Nanobody mutations against a response regulatory domain

The target is a response regulatory domain-containing protein from Alphaproteobacteria: MPTEKRALVLIVEDEALVRMHGCAVLEGAGFGVLEAGSADEAVGILEQHGDIRLLFSDVDLPGGMTGIELAALVHKRWPGIGLLLTSGHQRPQAADLPDDGLFLRKPWKERDVVDRLRAILDRR

The starting binder is a 120-residue nanobody (VHH): QVQLQESGGGLVQPGGSLRLSCTASESISNFYRMGWYRQISGKERELVARIKILLDKLDYSDSVKGRFTITRDNTKNTVYLQMNSLKRGDTAVYYCNAEYISGGRIQKIWGQGTQVTVSS

A model of the two together, with the target as the first chain:
Amino acid sequence: MPTEKRALVLIVEDEALVRMHGCAVLEGAGFGVLEAGSADEAVGILEQHGDIRLLFSDVDLPGGMTGIELAALVHKRWPGIGLLLTSGHQRPQAADLPDDGLFLRKPWKERDVVDRLRAILDRR
Amino acid sequence: QVQLQESGGGLVQPGGSLRLSCTASESISNFYRMGWYRQISGKERELVARIKILLDKLDYSDSVKGRFTITRDNTKNTVYLQMNSLKRGDTAVYYCNAEYISGGRIQKIWGQGTQVTVSS
Repeated sequence: MPTEKRALVLIVEDEALVRMHGCAVLEGAGFGVLEAGSADEAVGILEQHGDIRLLFSDVDLPGGMTGIELAALVHKRWPGIGLLLTSGHQRPQAADLPDDGLFLRKPWKERDVVDRLRAILDRR
Repeated sequence: QVQLQESGGGLVQPGGSLRLSCTASESISNFYRMGWYRQISGKERELVARIKILLDKLDYSDSVKGRFTITRDNTKNTVYLQMNSLKRGDTAVYYCNAEYISGGRIQKIWGQGTQVTVSS
């Protein structure tokens, strides 16, 4: 069923140019987009915004919390949010992902990101 | 603010055992990591063992695998480090560490440290 409101995606990516590119791709595909440069910023945004439908996060986040840990936190605290993880270096084992989480290896293609996020929304 | 209280350090002969305890001032089920680091004199603080609580996974440094075991008791808000087959090279100050979320921010806190000395 088409929605009157854009599905809201939180992008978590520490590299600003990669993040800006991801934002542009998802906005062009009809998503609403919030962005975070770190897991810390992402958690703050998640606590403030009850309407986020999707998380698109790099596994390779700097600092303490990894993208895998962030995904596990989101699955526990906001289970309605669909998850897509990406990495150029780490390869998470299937057991490390929440049940309905998906993974996309870097470099990713724009269509693949969009298609995976839409598939996650359609599974509900 | 969460506080960590450590106990269990001391003097032990090579081959001996010690059990360290670290009690948090609030529920550790709300933490995402908790564990132990150590600082050998003249070296940087290094990971010994930790629990990735959100993932229910344990990390051990290679130097302690098979000899040390980290466990937790959520009812006591306590993490334990059982140290067996101690070697002189295990002599260090051992620090409890916890990582948790408060106020939309990731927090990292340390205990004050407990000395472990392995000497004949």

The site is largely helical. It includes target residues Ala39, Asp40, Val43, Gly44 and Glu47, a stretch from Ile68 to Arg77, and Asp96, along with a loop of Gly64, Met65 and Thr66. Both chains are numbered sequentially, without an antibody numbering scheme, and all mutations are in the binder. The structures are modelled, and every effect on binding is a computed judgment of the predicted interface, not a measurement.

The starting nanobody is the first working design, against which variants are compared until one improves on it. Its CDR1 places Tyr32 and Arg33 near target Met65 and Glu69. CDR2 contributes Leu54, Leu55 and Lys57, and CDR3 contributes Ile101 and Ile106.

Y32K is predicted to bind much more weakly. Binder Tyr32 rests against target Met65 and Glu69, whereas with lysine the model cannot place the nanobody reliably. A positive charge might seem suited to Glu69, but it probably cannot make up for the ring's broad contact with the methionine.

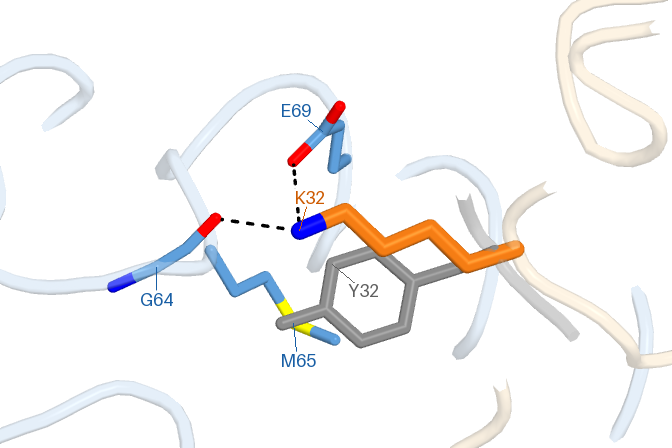
Y32K beside target Gly64, Met65 and Glu69, with the old side chain in gray, the new one in orange and target residues in blue. In every panel, a dashed line is a polar contact in that particular model; the discussion ignores those that don't recur across predictions.

Y32N is also expected to hurt badly, and the binding mode again becomes uncertain. Asparagine is short and polar, so it likely offers Met65 little of the nonpolar surface that tyrosine does.

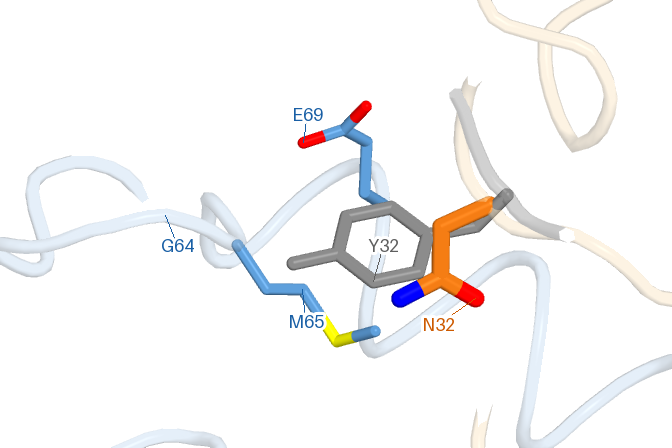
Y32N with target Gly64, Met65 and Glu69.

K57R leaves predicted binding about the same. Lys57 in CDR2 forms a salt bridge with target Asp96, and arginine forms it too, which suggests that either long, positive side chain serves. The working design keeps lysine.

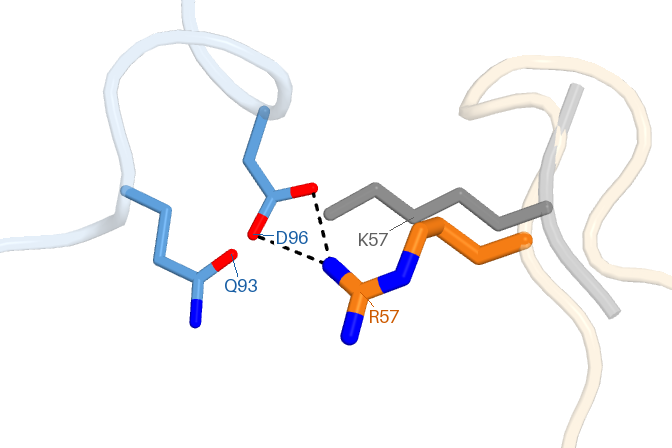
K57R near target Gln93 and Asp96.

G104H is computed to be strongly unfavorable. Gly104 in CDR3 only grazes target Asp40, Val43, Gly44 and Glu47, yet histidine leaves no dependable model of the complex. Glycine has no side chain and can lie very close to a helix, so a ring here may simply lack room.

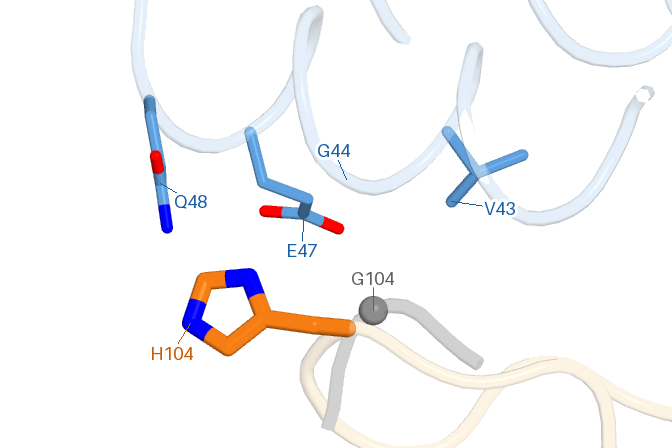
G104H alongside target Val43, Gly44, Glu47 and Gln48.

The design combining Y32F and E99H is predicted to bind more tightly. Phe32 keeps the ring against target Met65, although the contact with Glu69 drops away. Glu99 in CDR3 has no consistent partner, while His99 brushes target Gly64. Shedding a hydroxyl may suit the methionine, and shedding a negative charge may suit this acidic site, but the two effects cannot be separated. Both mutations enter the working design.

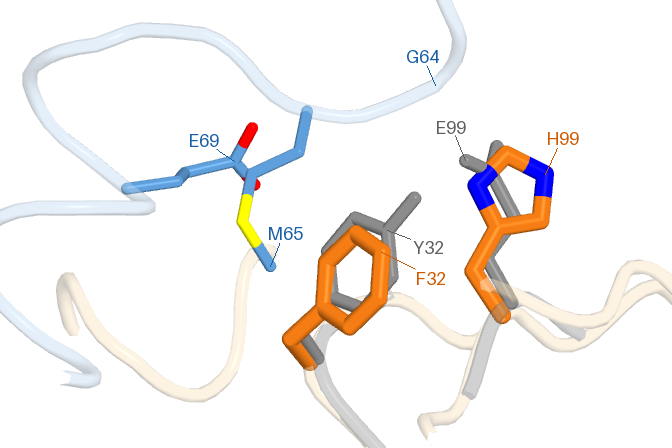
Y32F and E99H with target Gly64, Met65 and Glu69.

I106D is expected to hurt severely. The side chain of binder Ile106 nestles against target Ala39, Asp40 and Met65, and its backbone hydrogen-bonds to Asp40. With aspartate, no trustworthy arrangement emerges. The mutation removes hydrophobic surface and would bring a negative charge close to Asp40, and both probably count against it.

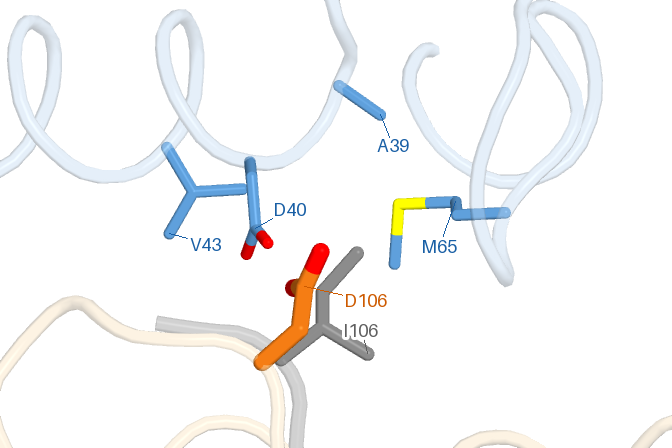
I106D, laid onto the earlier design's pose, with target Ala39, Asp40, Val43 and Met65.

I106V is predicted to bind more weakly. Valine retains the backbone hydrogen bond and the packing with target Asp40, but no longer reaches Ala39 or Met65. Binder Phe32 picks up a contact with Glu69, which does not offset the change. Valine is just one carbon smaller than isoleucine, so the extra reach appears to matter.

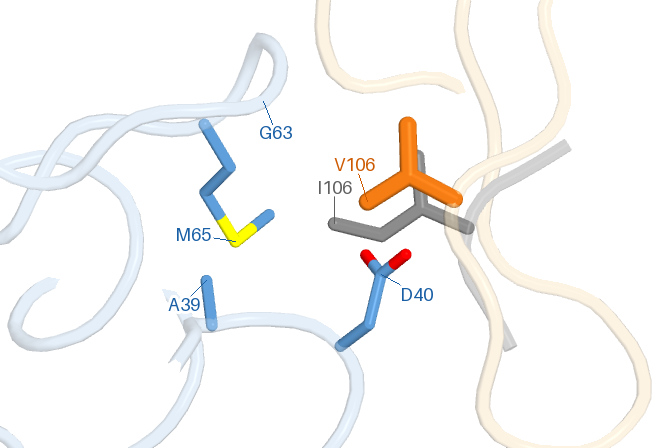
I106V among target Ala39, Asp40, Gly63 and Met65.

Together, K52F and I106H are computed to be highly unfavorable. Lys52 in CDR2 has only a glancing contact with target Glu69, while Ile106 covers Ala39, Asp40 and Met65. The double mutant has no well-defined position on the target. Trading isoleucine for a polar ring is a plausible cause, but so is replacing a positive charge near Glu69 with a bulky phenylalanine.

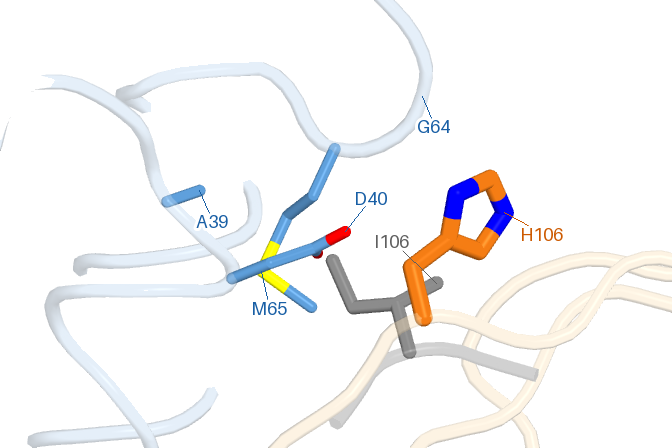
I106H with target Ala39, Asp40, Gly64 and Met65.

With I106N, the nanobody is predicted to bind far more weakly. The modelled complex is unreliable, leaving no new contacts to compare with those of isoleucine. Since asparagine is neutral, charge repulsion cannot be the whole explanation at this position. The patch around target Ala39 and Met65 seems to need a nonpolar partner.

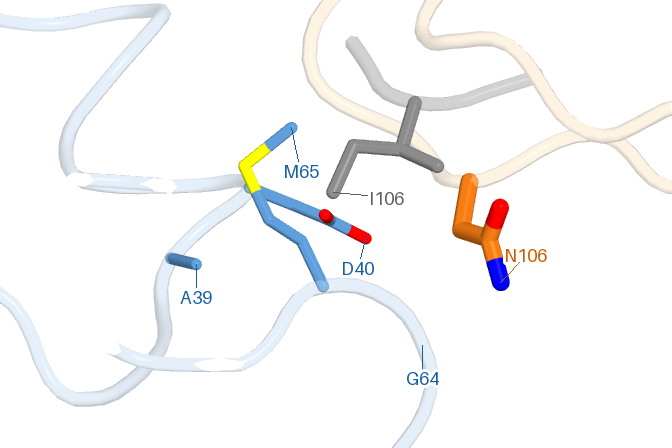
I106N next to target Ala39, Asp40, Gly64 and Met65.

L54M is expected to hurt. Leu54 in CDR2 sits against target Leu73, whereas methionine lies against Lys76 instead. Both binder side chains are hydrophobic, so the branched shape of leucine may be what fits Leu73.

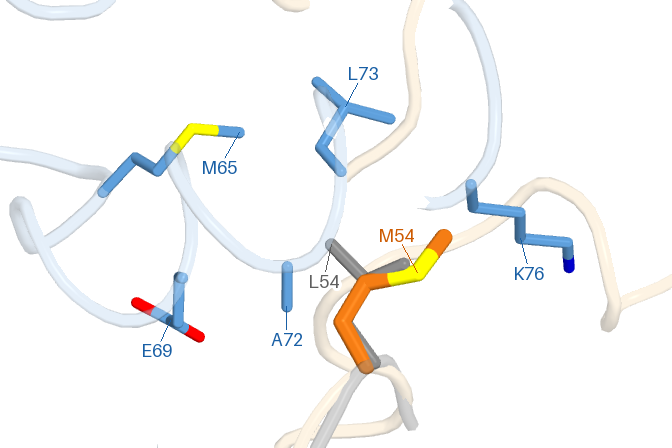
L54M with target Met65, Glu69, Ala72, Leu73 and Lys76.

L54N is likewise computed to be unfavorable. Asparagine gives up target Leu73 for Ala72, which binder Leu55 now touches as well. In CDR3, Gly104 loses its backbone hydrogen bond with target Gly44, and Ile106 loses contact with Ala39. The missing leucine-to-leucine contact is common to both substitutions at position 54, and here the whole nanobody may also shift a little.

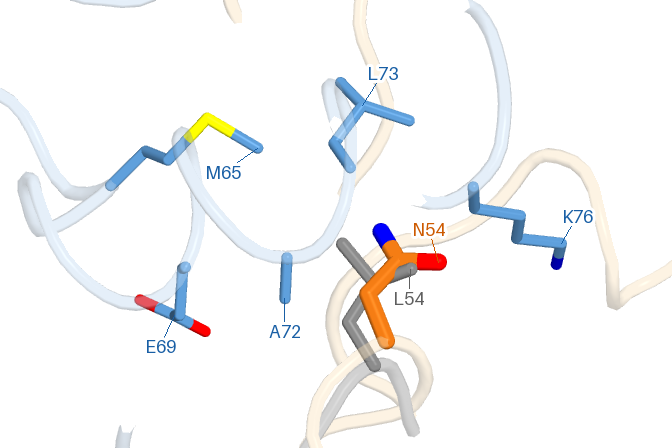
L54N with target Met65, Glu69, Ala72, Leu73 and Lys76.

G104I is predicted to weaken binding greatly. In the current working design, the backbone of Gly104 hydrogen-bonds to the backbone of target Gly44 and also to Glu47. Isoleucine presses against Gly44 but makes neither bond. As with histidine, a large side chain probably prevents the loop from approaching the helix closely.

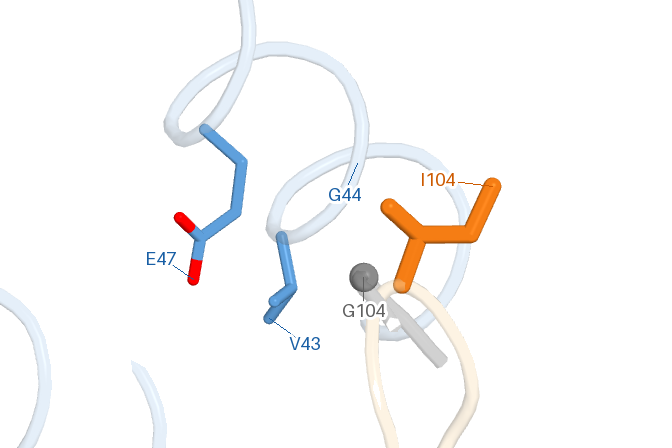
G104I facing target Val43, Gly44 and Glu47.

The pair F32Y and S102I is expected to hurt. Where Phe32 touches target Met65, the restored tyrosine touches Gly64, Met65 and Glu69 and hydrogen-bonds to the Gly64 backbone. Position 102 has no lasting target contact as either serine or isoleucine. Meanwhile, binder Gly104 loses its hydrogen bond with target Gly44. That loss may outweigh the added contacts, though neither mutation can be singled out as its cause.

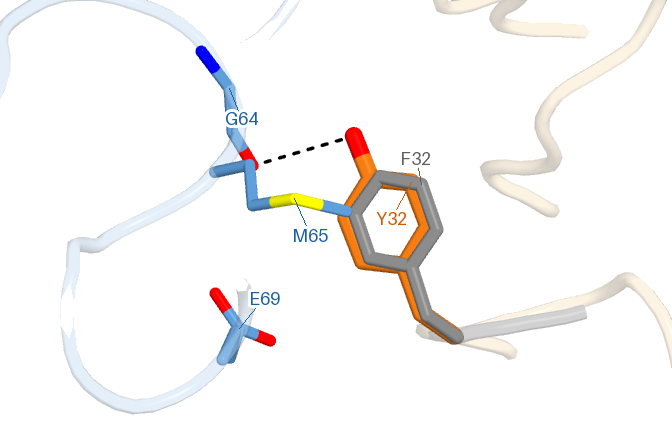
F32Y with target Gly64, Met65 and Glu69.

R33S is computed to be very unfavorable. Arg33 in CDR1 forms a salt bridge with target Glu69, and with serine the model no longer settles on a convincing complex. Serine has neither the length nor the charge for that pairing, which likely helps anchor the nanobody.

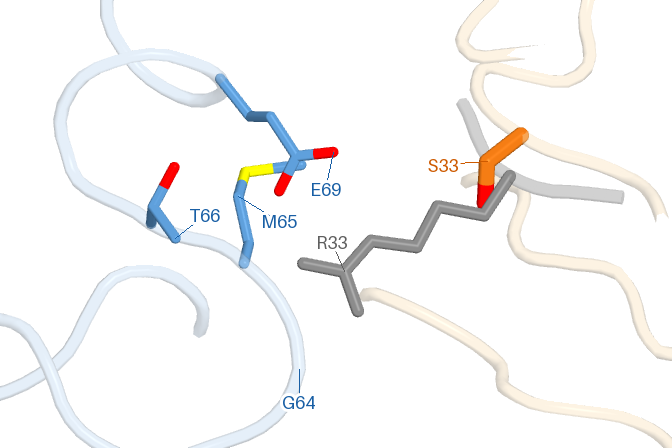
R33S near target Gly64, Met65, Thr66 and Glu69.

R105H is expected to help. Arg105 in CDR3 makes only marginal contact with target Asp40, despite their opposite charges, while histidine forms a hydrogen bond with it. The shorter, less flexible side chain may hold its donor at a better distance. His105 joins the working design.

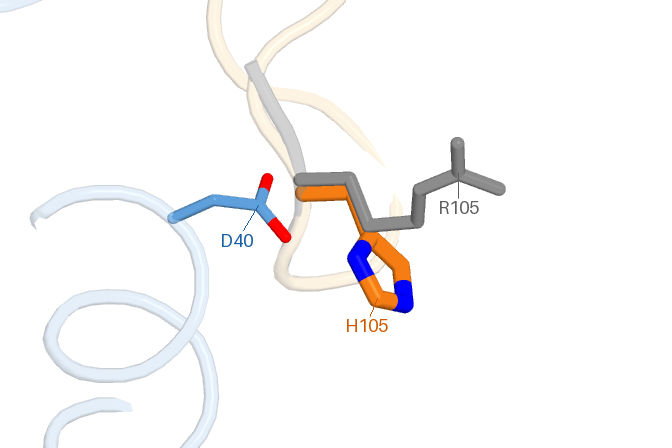
R105H beside target Asp40.

F32W is predicted to bind much more weakly. Phe32 now lies against target Gly64 and Met65, and tryptophan keeps both contacts while adding Glu69. The contacts alone do not explain so large a drop, although the double ring may be too bulky for the space.

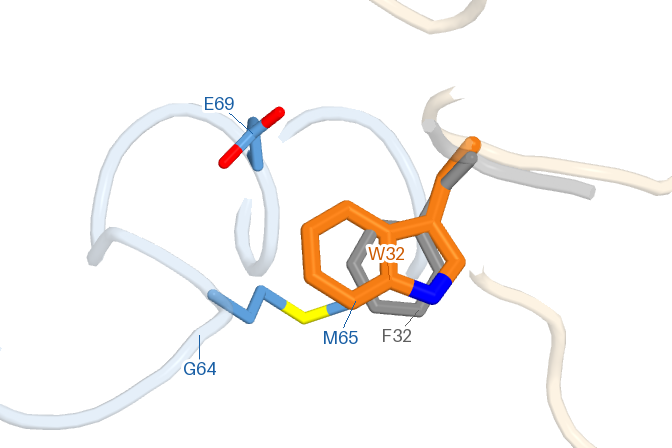
F32W with target Gly64, Met65 and Glu69.

The best design overall carries Y32F, E99H and R105H. Its interface is modelled with confidence, and it is predicted to bind far more tightly than the starting nanobody. Its sequence is: QVQLQESGGGLVQPGGSLRLSCTASESISNFFRMGWYRQISGKERELVARIKILLDKLDYSDSVKGRFTITRDNTKNTVYLQMNSLKRGDTAVYYCNAHYISGGHIQKIWGQGTQVTVSS

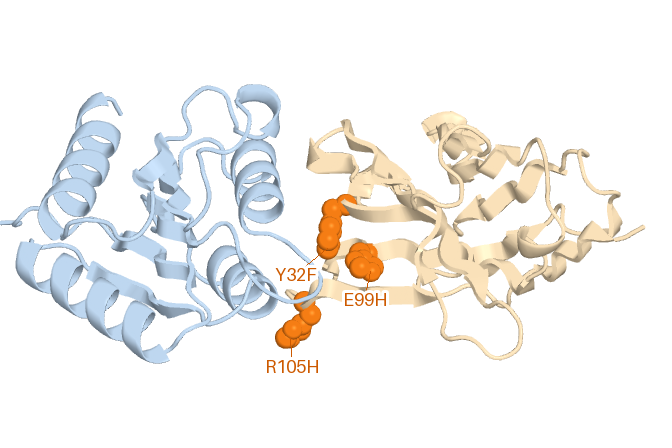
The whole final complex, with the target in pale blue, the binder in pale orange and the side chains that differ from the start as orange spheres.

For this target, the predictions favor well-fitted nonpolar side chains supported by specific polar contacts. Binder position 32 suits a single aromatic ring against target Met65, with phenylalanine in the best design. Position 106 favors isoleucine across Ala39, Asp40 and Met65, and position 54 favors leucine against Leu73. Binder Leu55, against Ile68 and Glu69, and Ile101, against Val43 and Leu73, extend this packing, although neither is tested by mutation.

For the target's acidic residues, the predictions favor binder Arg33 opposite Glu69, lysine or arginine at 57 opposite Asp96, and His105 opposite Asp40. Glycine at 104 lets the binder's backbone bond with Gly44 and Glu47. The changes they disfavor are bulk at 104, polar or smaller side chains at 106, methionine or asparagine at 54, serine at 33, and lysine, asparagine or tryptophan at 32.